A binder for this site on a helix-turn-helix transcriptional regulator from Paenibacillus has to reconcile greasy and charged chemistry. Exposed methionines, a phenylalanine and a leucine offer nonpolar surface to bury, but among them lie acidic, basic and polar side chains that give up water when covered and need suitable partners in return. All the structures and binding outcomes described here are computational predictions, not experimental measurements.

Target sequence: MLSLLVESGPETPTLQRESRAEIYVEQVIDFIEMNFSQKITIEDIAHLIGLNRSYLCSLFKQQMNISIQDYLIRYRMDMAAKMLGSTDLSIGDIARSVGYADPLLFSKMFKKVKGASPKHYRSATALT

Starting binder: SEREDAQLLFGLIDGQIDRGGPEADRLAERFAAEAVERFGPYLFLLRQLATIREYAERYRRRQ

Predicted starting complex, target first:
């Protein structure tokens, strides 16, 4: 828990905490969306924001109902899906473009998140 | 959206830089030049801005 938070009684502690939490969560989301293709650690995000890692993870999960890591994975897969539909790049190139060094891990995670392998997904979206 | 198109292009640049080699470098240079031309307002938001500018300049030198 952050010891820097000041609570002076029942006046505004809930509103002040919710407003601050929303700002921190928005900063995590903005960082992920602008940097998803690069290596990201939760420690890097926490350091940038100036929060304890465990506290940031708790705030994010409380507001978003998913972990920071799950959000990053889902965002990367969403961007990969767009690249599959709009480019002829190989699956390995797309994996690298969304921050995955291992194309096998990428393909497994893509199927888990999107319901089909990257190759199959590309075939299905080409018909649209 | 224009923002999504920019983010997608930034990811493609990073992917080719990570892939490496002459073919990947040429693609990264072409994508970076496109990013500078089409998505200038979004570039100042990037951690990799200096890298994108450098690759775009390589492309221009070859034209």

The starting design lays its first helix across the site. Binder Arg3 forms a salt bridge with target Glu33, binder Leu8 and Leu12 cover target Met83, and binder Arg19 pairs with target Asp93. A loop and the start of the binder's third helix approach the target around Met34 to Gln38. Each mutant is made from the best design so far and compared with it, and the substituted residues always belong to the binder.

With proline in place of Glu4, the mutant scores below the starting design. The glutamate, early in the first helix, only grazes target Met79 and Lys82, yet the mutant cannot be placed reliably on the target. Losing a negative charge near the lysine may matter, as may proline's constraint on the backbone.

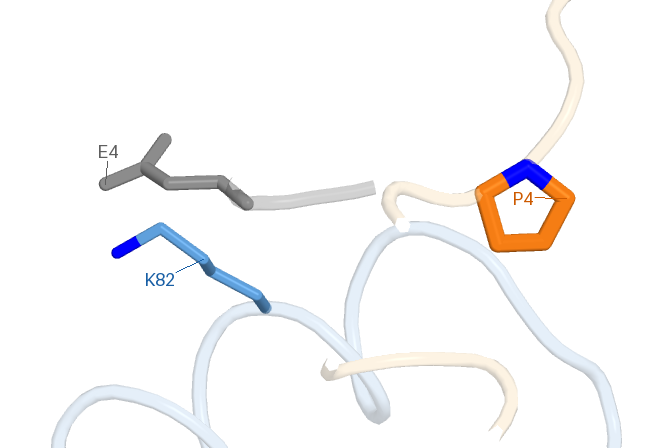
Proline in place of Glu4, laid onto the earlier design's pose near target Lys82, with the old side chain gray, the new one orange and target residues blue. These views use one predicted model apiece and draw its polar contacts as dashes; the text goes by what most predictions agree on, which may be fewer bonds.

Threonine in place of Gln48 scores about level with the starting design, which is retained. The glutamine, in the third helix, hydrogen bonds to target Gln38, whereas the shorter threonine finds no lasting partner. Elsewhere, binder Leu12 gains contact with target Thr87, while binder Gln7 and Leu45 leave target Met34 and binder Arg47 leaves target Phe31. The hydrogen bond seems dispensable, though these shifts blur the comparison.

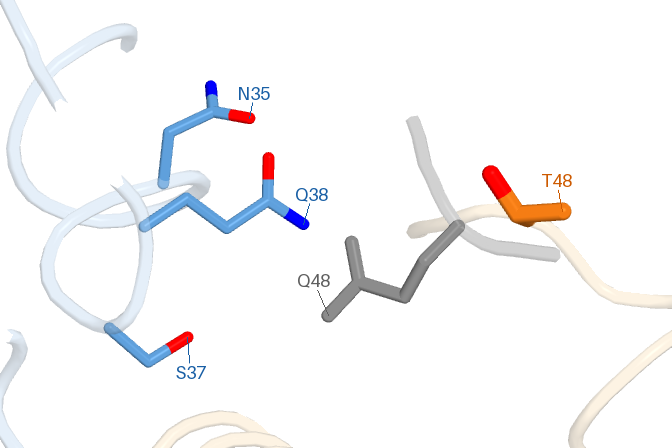
Threonine in place of Gln48, with target Asn35, Ser37 and Gln38.

The next mutant combines phenylalanine in place of Leu12, glutamate in place of Arg19 and phenylalanine in place of Leu45, and it scores far below the starting design. The leucines originally rest against target Met83 and Met34, respectively, and the mutant has no dependable pose. Rigid rings may fit those surfaces poorly, and glutamate would face the like charge of target Asp93, but the effects cannot be separated.

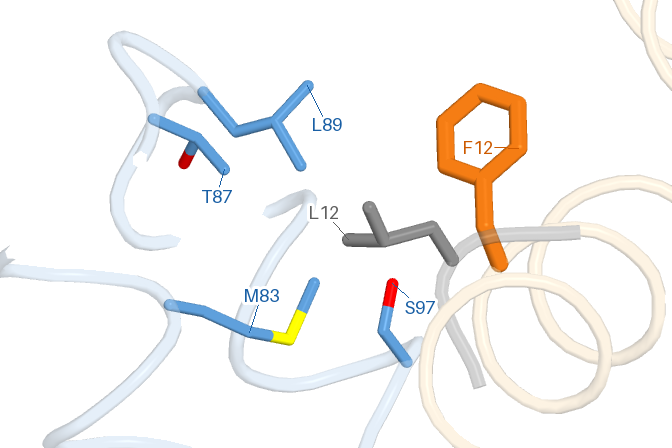
Phenylalanine in place of Leu12, with target Met83, Thr87, Leu89 and Ser97.

Asparagine in place of Arg3, glutamine in place of Gly11 and tryptophan in place of Arg19 together also score far below the starting design. The model cannot settle on a binding mode. Neither replacement for arginine can keep the salt bridges to target Glu33 and Asp93. Gly11, midway along the first helix, lightly touches target Phe36, Ser37, Met83 and Ser97, so glutamine may also be short of room.

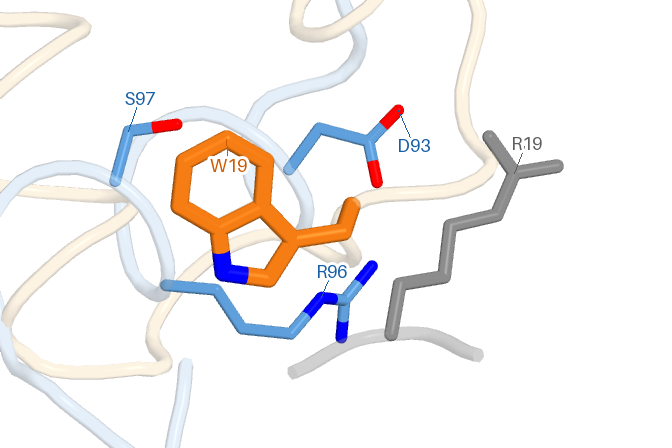
Tryptophan in place of Arg19, laid onto the earlier design's pose beside target Asp93, Arg96 and Ser97.

Methionine in place of Leu8 leaves the score essentially unchanged and is not carried forward. Leucine nestles against target Met79, Lys82 and Met83. Methionine keeps the latter two, while binder Glu4 takes up contact with Met79. Binder Arg47 also trades its contact with target Phe31 for a hydrogen bond to target Asn35. One flexible nonpolar side chain can apparently stand in for another here.

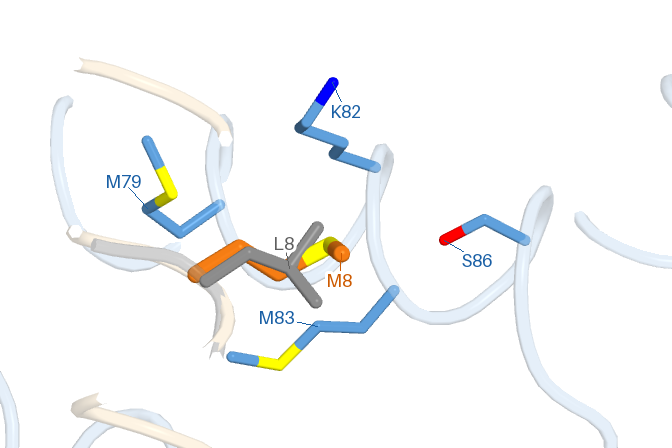
Methionine in place of Leu8, with target Met79, Lys82, Met83 and Ser86.

Putting arginine in place of Gln7 drops the score below the starting design's. This first-helix glutamine lies against target Met34 and hydrogen bonds to target Tyr75 and the backbone of Glu33. The mutant's placement is uncertain, plausibly because a longer, charged group that can only donate hydrogen bonds does not suit the amide's niche.

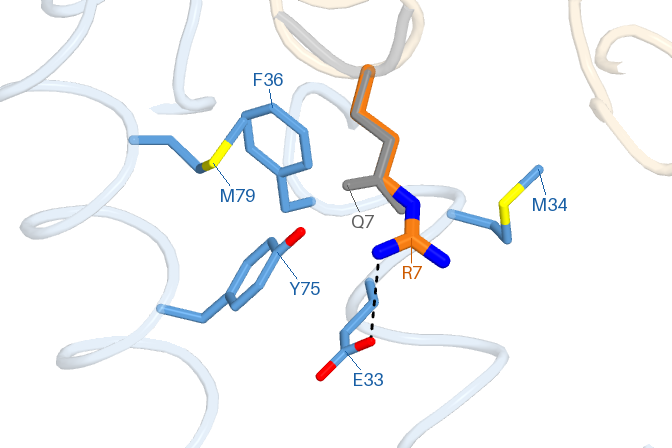
Arginine in place of Gln7, with target Glu33, Met34, Phe36, Tyr75 and Met79.

A mutant with tyrosine in place of Leu8, alanine in place of Asp14 and alanine in place of Arg47 scores below the starting design. No trustworthy pose emerges. Tyrosine brings a bulky polar ring to the methionine patch, Ala14 cannot repeat the aspartate's hydrogen bond to target Ser37, and Ala47 has little with which to reach target Phe31 and Asn35. Any of these could contribute.

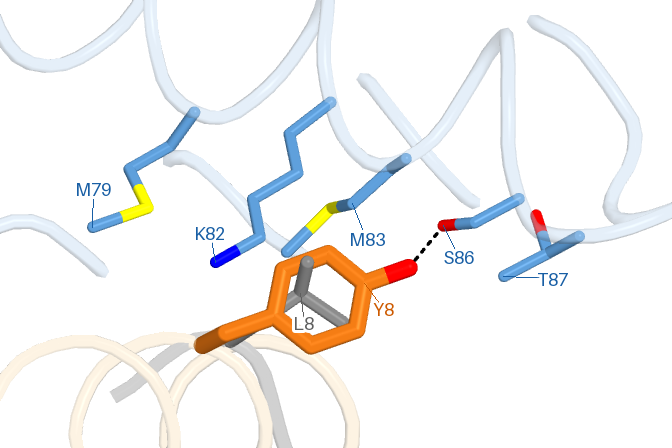
Tyrosine in place of Leu8, with target Met79, Lys82, Met83, Ser86 and Thr87.

Serine in place of Gln16 scores below the starting design. The glutamine, late in the first helix, just brushes target Leu89 and Asp93, and the mutant's position on the target is unresolved. Such faint contacts explain little, although serine has less reach and is less favorable in a helix.

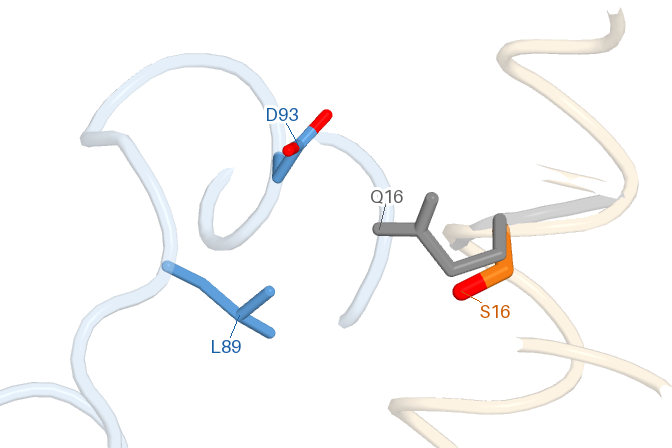
Serine in place of Gln16, with target Leu89 and Asp93.

With tyrosine in place of Glu4, the score comes in below the starting design's. The slight contacts with target Met79 and Lys82 give way to an ill-defined pose. Proline and tyrosine are very different, but both remove the negative charge, which suggests that an acid is useful near Lys82.

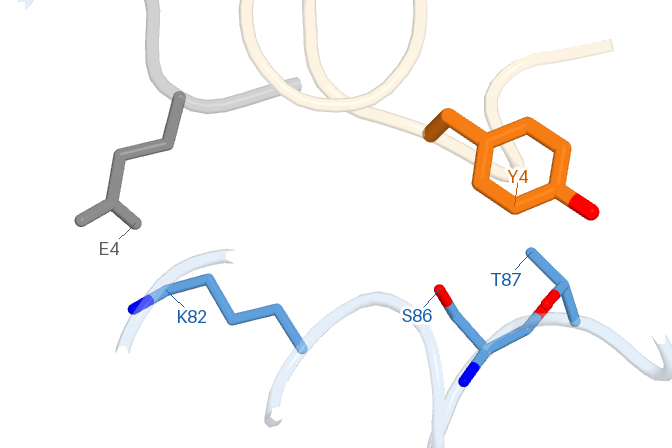
Tyrosine in place of Glu4, laid onto the earlier design's pose near target Lys82, Ser86 and Thr87.

Alanine in place of Gly11, glutamine in place of Leu27 and proline in place of Leu46 together score above the starting design, and all are carried forward in the best design so far. Where glycine barely reached the target, Ala11 sits against Phe36 and its backbone hydrogen bonds to Ser97. A methyl group could both fill a small gap and steady the helix. In the second helix, Gln27 skims target Leu89, where leucine had no consistent contact. At the start of the third, Pro46 gives up the leucine's contact with target Met34.

Other contacts shift too. Binder Arg3 meets target Met34, binder Gln16 hydrogen bonds to target Asp93, and binder Phe31 settles against target Leu89. Binder Gln7 loses its bond to target Tyr75, and binder Arg47 stops lying against target Phe31 and Asn35. Alanine offers the most direct explanation, but no mutant isolates it.

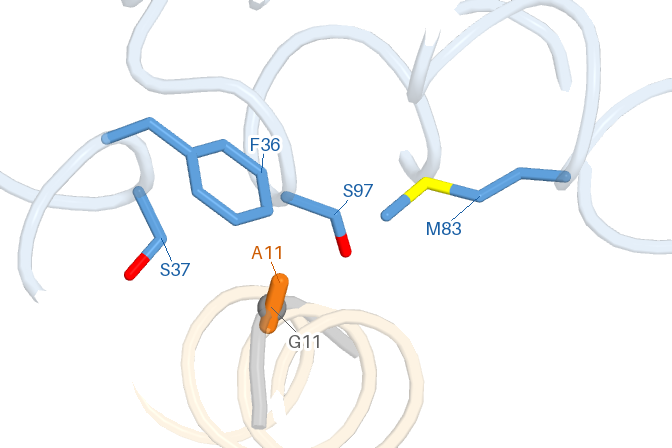
Alanine in place of Gly11, with target Phe36, Ser37, Met83 and Ser97.

Methionine in place of Leu45 scores below the best design so far. Either side chain reaches from the loop to target Met34, and binder Ala11 even gains contact with target Ser97. The contacts therefore do not explain the decline, though leucine's branched, less flexible shape may fit better.

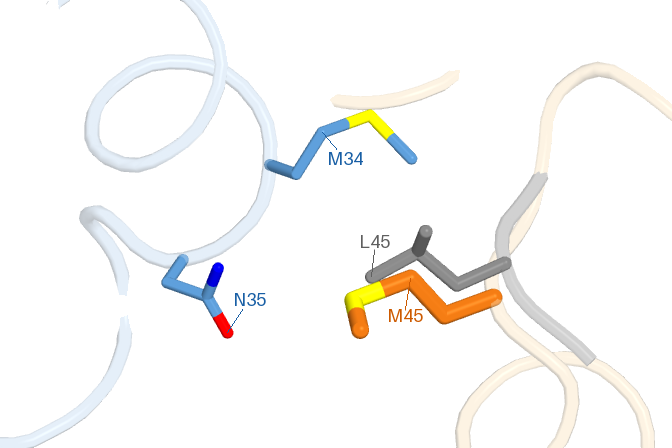
Methionine in place of Leu45, with target Met34 and Asn35.

Leucine in place of the binder's Phe31 also scores below the best design so far. The ring extends from the second helix to target Leu89, a contact that leucine does not maintain. Binder Leu12 picks up Leu89 instead, apparently without making up for the larger side chain.

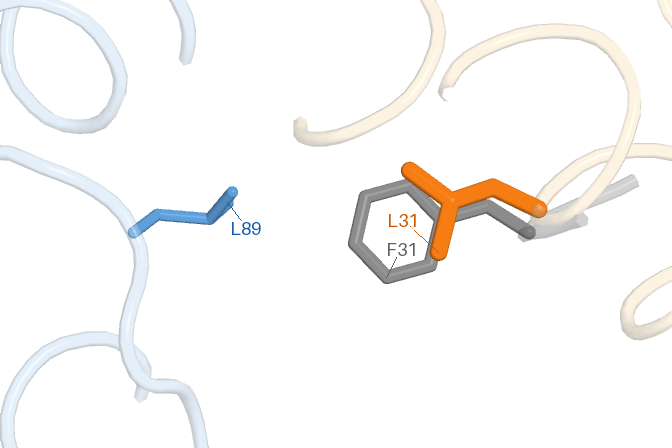
Leucine in place of binder Phe31, with target Leu89.

Tyrosine in place of Gln16 sends the score far below that of the best design so far. Here the glutamine hydrogen bonds to target Asp93, and with tyrosine the model finds no convincing pose. Taken with the serine result, this suggests that a hydroxyl on a short or bulky side chain cannot replace a flexible amide of the right length.

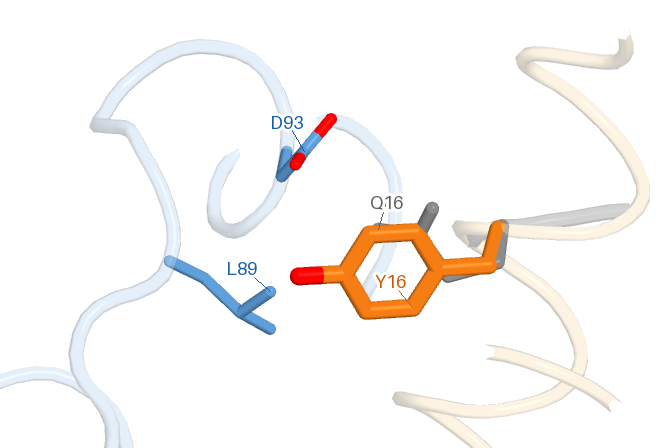
Tyrosine in place of Gln16, laid onto the earlier design's pose beside target Leu89 and Asp93.

Next come histidine in place of Ala11, leucine in place of Asp18 and leucine in place of Phe44, which together score far below the best design so far. The binding mode becomes unclear. Histidine may crowd alanine's spot by target Phe36 and Ser97, and Leu18 removes a negative charge beside target Arg96. Phe44, in the loop, has no regular target contact, so any effect there is probably indirect.

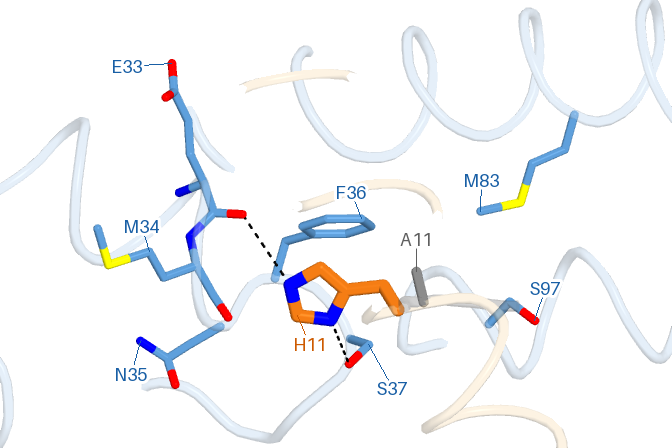
Histidine in place of Ala11, with target Glu33, Met34, Asn35, Phe36, Ser37, Met83 and Ser97.

With proline in place of Gly15, histidine in place of Leu43 and isoleucine in place of Leu45, the mutant scores far below the best design so far. It cannot be positioned with confidence. Gly15 lies close to target Arg96 and Ser97, inside the first helix, where proline would interrupt backbone hydrogen bonding. That is a plausible cause, but the loop substitutions also alter residues that skim (Leu43) or rest on (Leu45) target Met34.

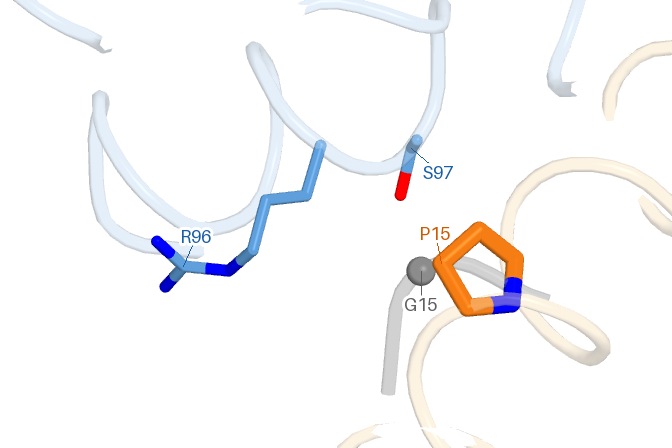
Proline in place of Gly15, with target Arg96 and Ser97.

Aspartate in place of Arg47 scores far above the best design so far and takes over that role. The arginine hydrogen bonds to target Asn35, whereas aspartate makes no persistent target contact, so the contacts do not account for the gain. One possibility is that a negative charge near the start of the third helix complements the helix dipole and stabilizes the binder itself.

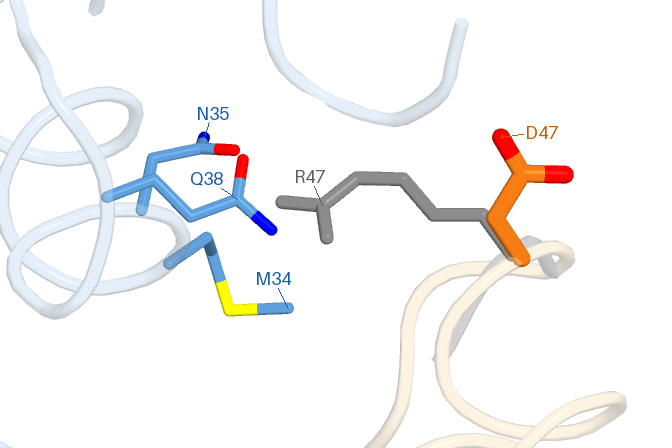
Aspartate in place of Arg47, with target Met34, Asn35 and Gln38.

Combining histidine in place of Gln16, isoleucine in place of Arg19 and phenylalanine in place of Leu43 gives a score far below the best design so far. No reliable pose remains. The first two substitutions replace the hydrogen bond and salt bridge partners of target Asp93, possibly leaving its charge unsatisfied, while the third adds bulk near target Met34.

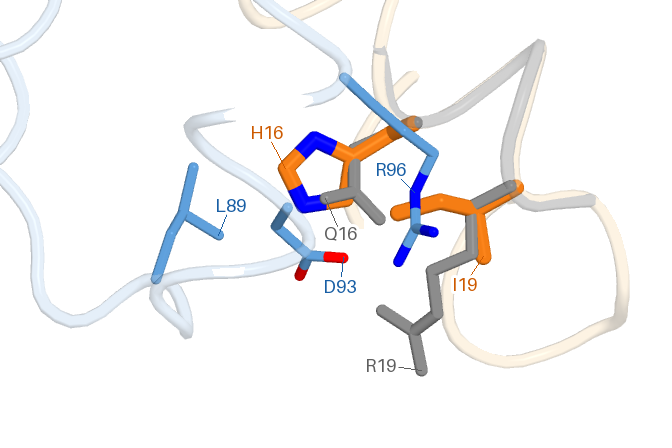
Isoleucine in place of Arg19 and histidine in place of Gln16, laid onto the earlier design's pose beside target Leu89, Asp93 and Arg96.

Phenylalanine in place of Leu12, methionine in place of Leu43 and phenylalanine in place of Leu45 jointly score far below the best design so far. The placement is again uncertain. The same two phenylalanines appeared earlier, but this time Arg19 is intact, strengthening the suspicion that at least one ring is a poor match for target Met83 or Met34. Met43 could also play a part.

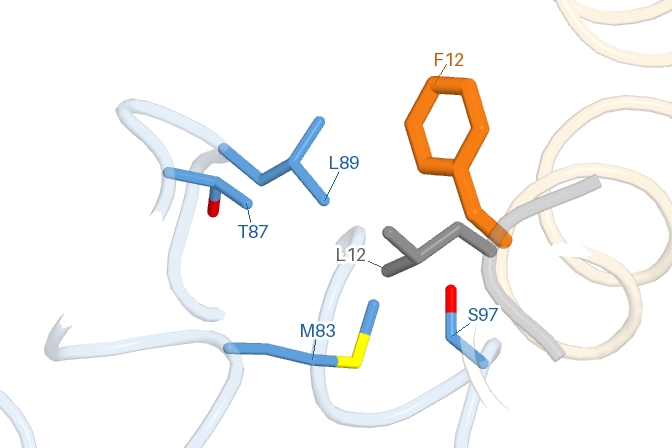
Phenylalanine in place of Leu12, with target Met83, Thr87, Leu89 and Ser97.

A mutant carrying isoleucine in place of Arg3, tyrosine in place of Ala11 and glutamine in place of Arg19 scores far below the best design so far. It has no well-defined pose. In the parent design, Arg3 bridges target Asp30 and Glu33, and Arg19 pairs with target Asp93. Removing those charges while putting a large ring into alanine's small space offers several possible causes.

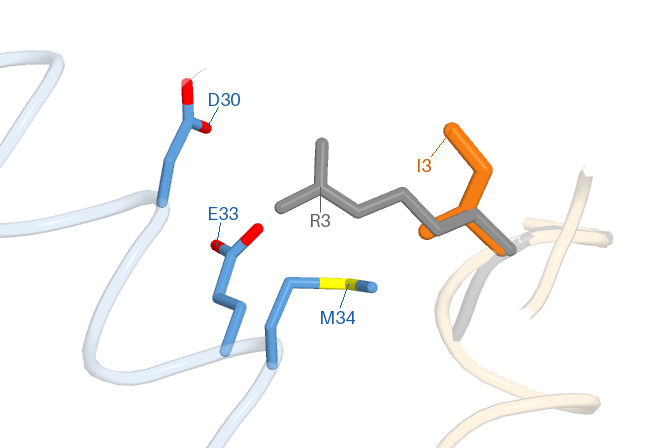
Isoleucine in place of Arg3, laid onto the earlier design's pose beside target Asp30, Glu33 and Met34.

The best design overall carries Ala11, Gln27, Pro46 and Asp47. It scores far above the starting design, and its interface is predicted with confidence.

Final binder: SEREDAQLLFALIDGQIDRGGPEADRQAERFAAEAVERFGPYLFLPDQLATIREYAERYRRRQ

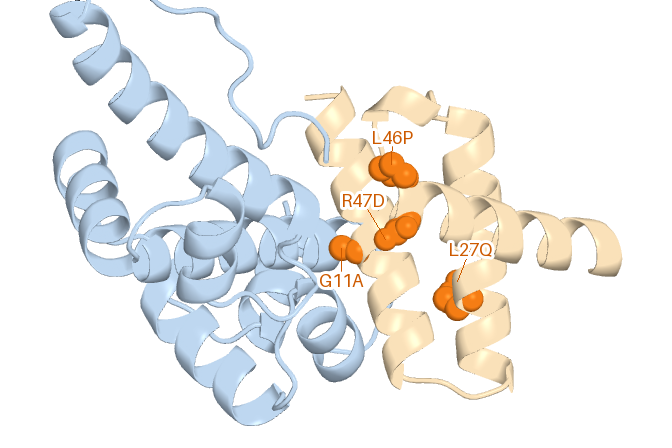
The whole final complex, with the target pale blue, the binder pale orange and the side chains that differ from the start as orange spheres.

For this target, the predictions favor an unbroken first helix with a nonpolar middle and polar partners at either end. Leucine or methionine suits binder position 8, against target Met83 and Lys82, with Leu12 alongside. Position 11 appears to want a small residue, such as alanine against target Phe36. Outside that helix, the model prefers binder Phe31 on target Leu89 and binder Leu45 on target Met34.

Among the polar positions, single substitutions support keeping binder Glu4, which pairs with target Lys82 in the final design, Gln7 beside target Met34, and Gln16 bonded to target Asp93. Binder Arg3 and Arg19 facing the target's acids, Asp14 at target Ser37 and Asp18 by target Arg96 also look worth keeping, though they are only ever changed in combination. At position 47, aspartate is strongly favored over arginine even without a steady target contact. The changes to avoid, on predicted grounds and often on evidence from combined substitutions, are bulky residues at 11, aromatic rings at 12, 16 or 45, proline in the first helix, and loss of the charges that complement the target's own.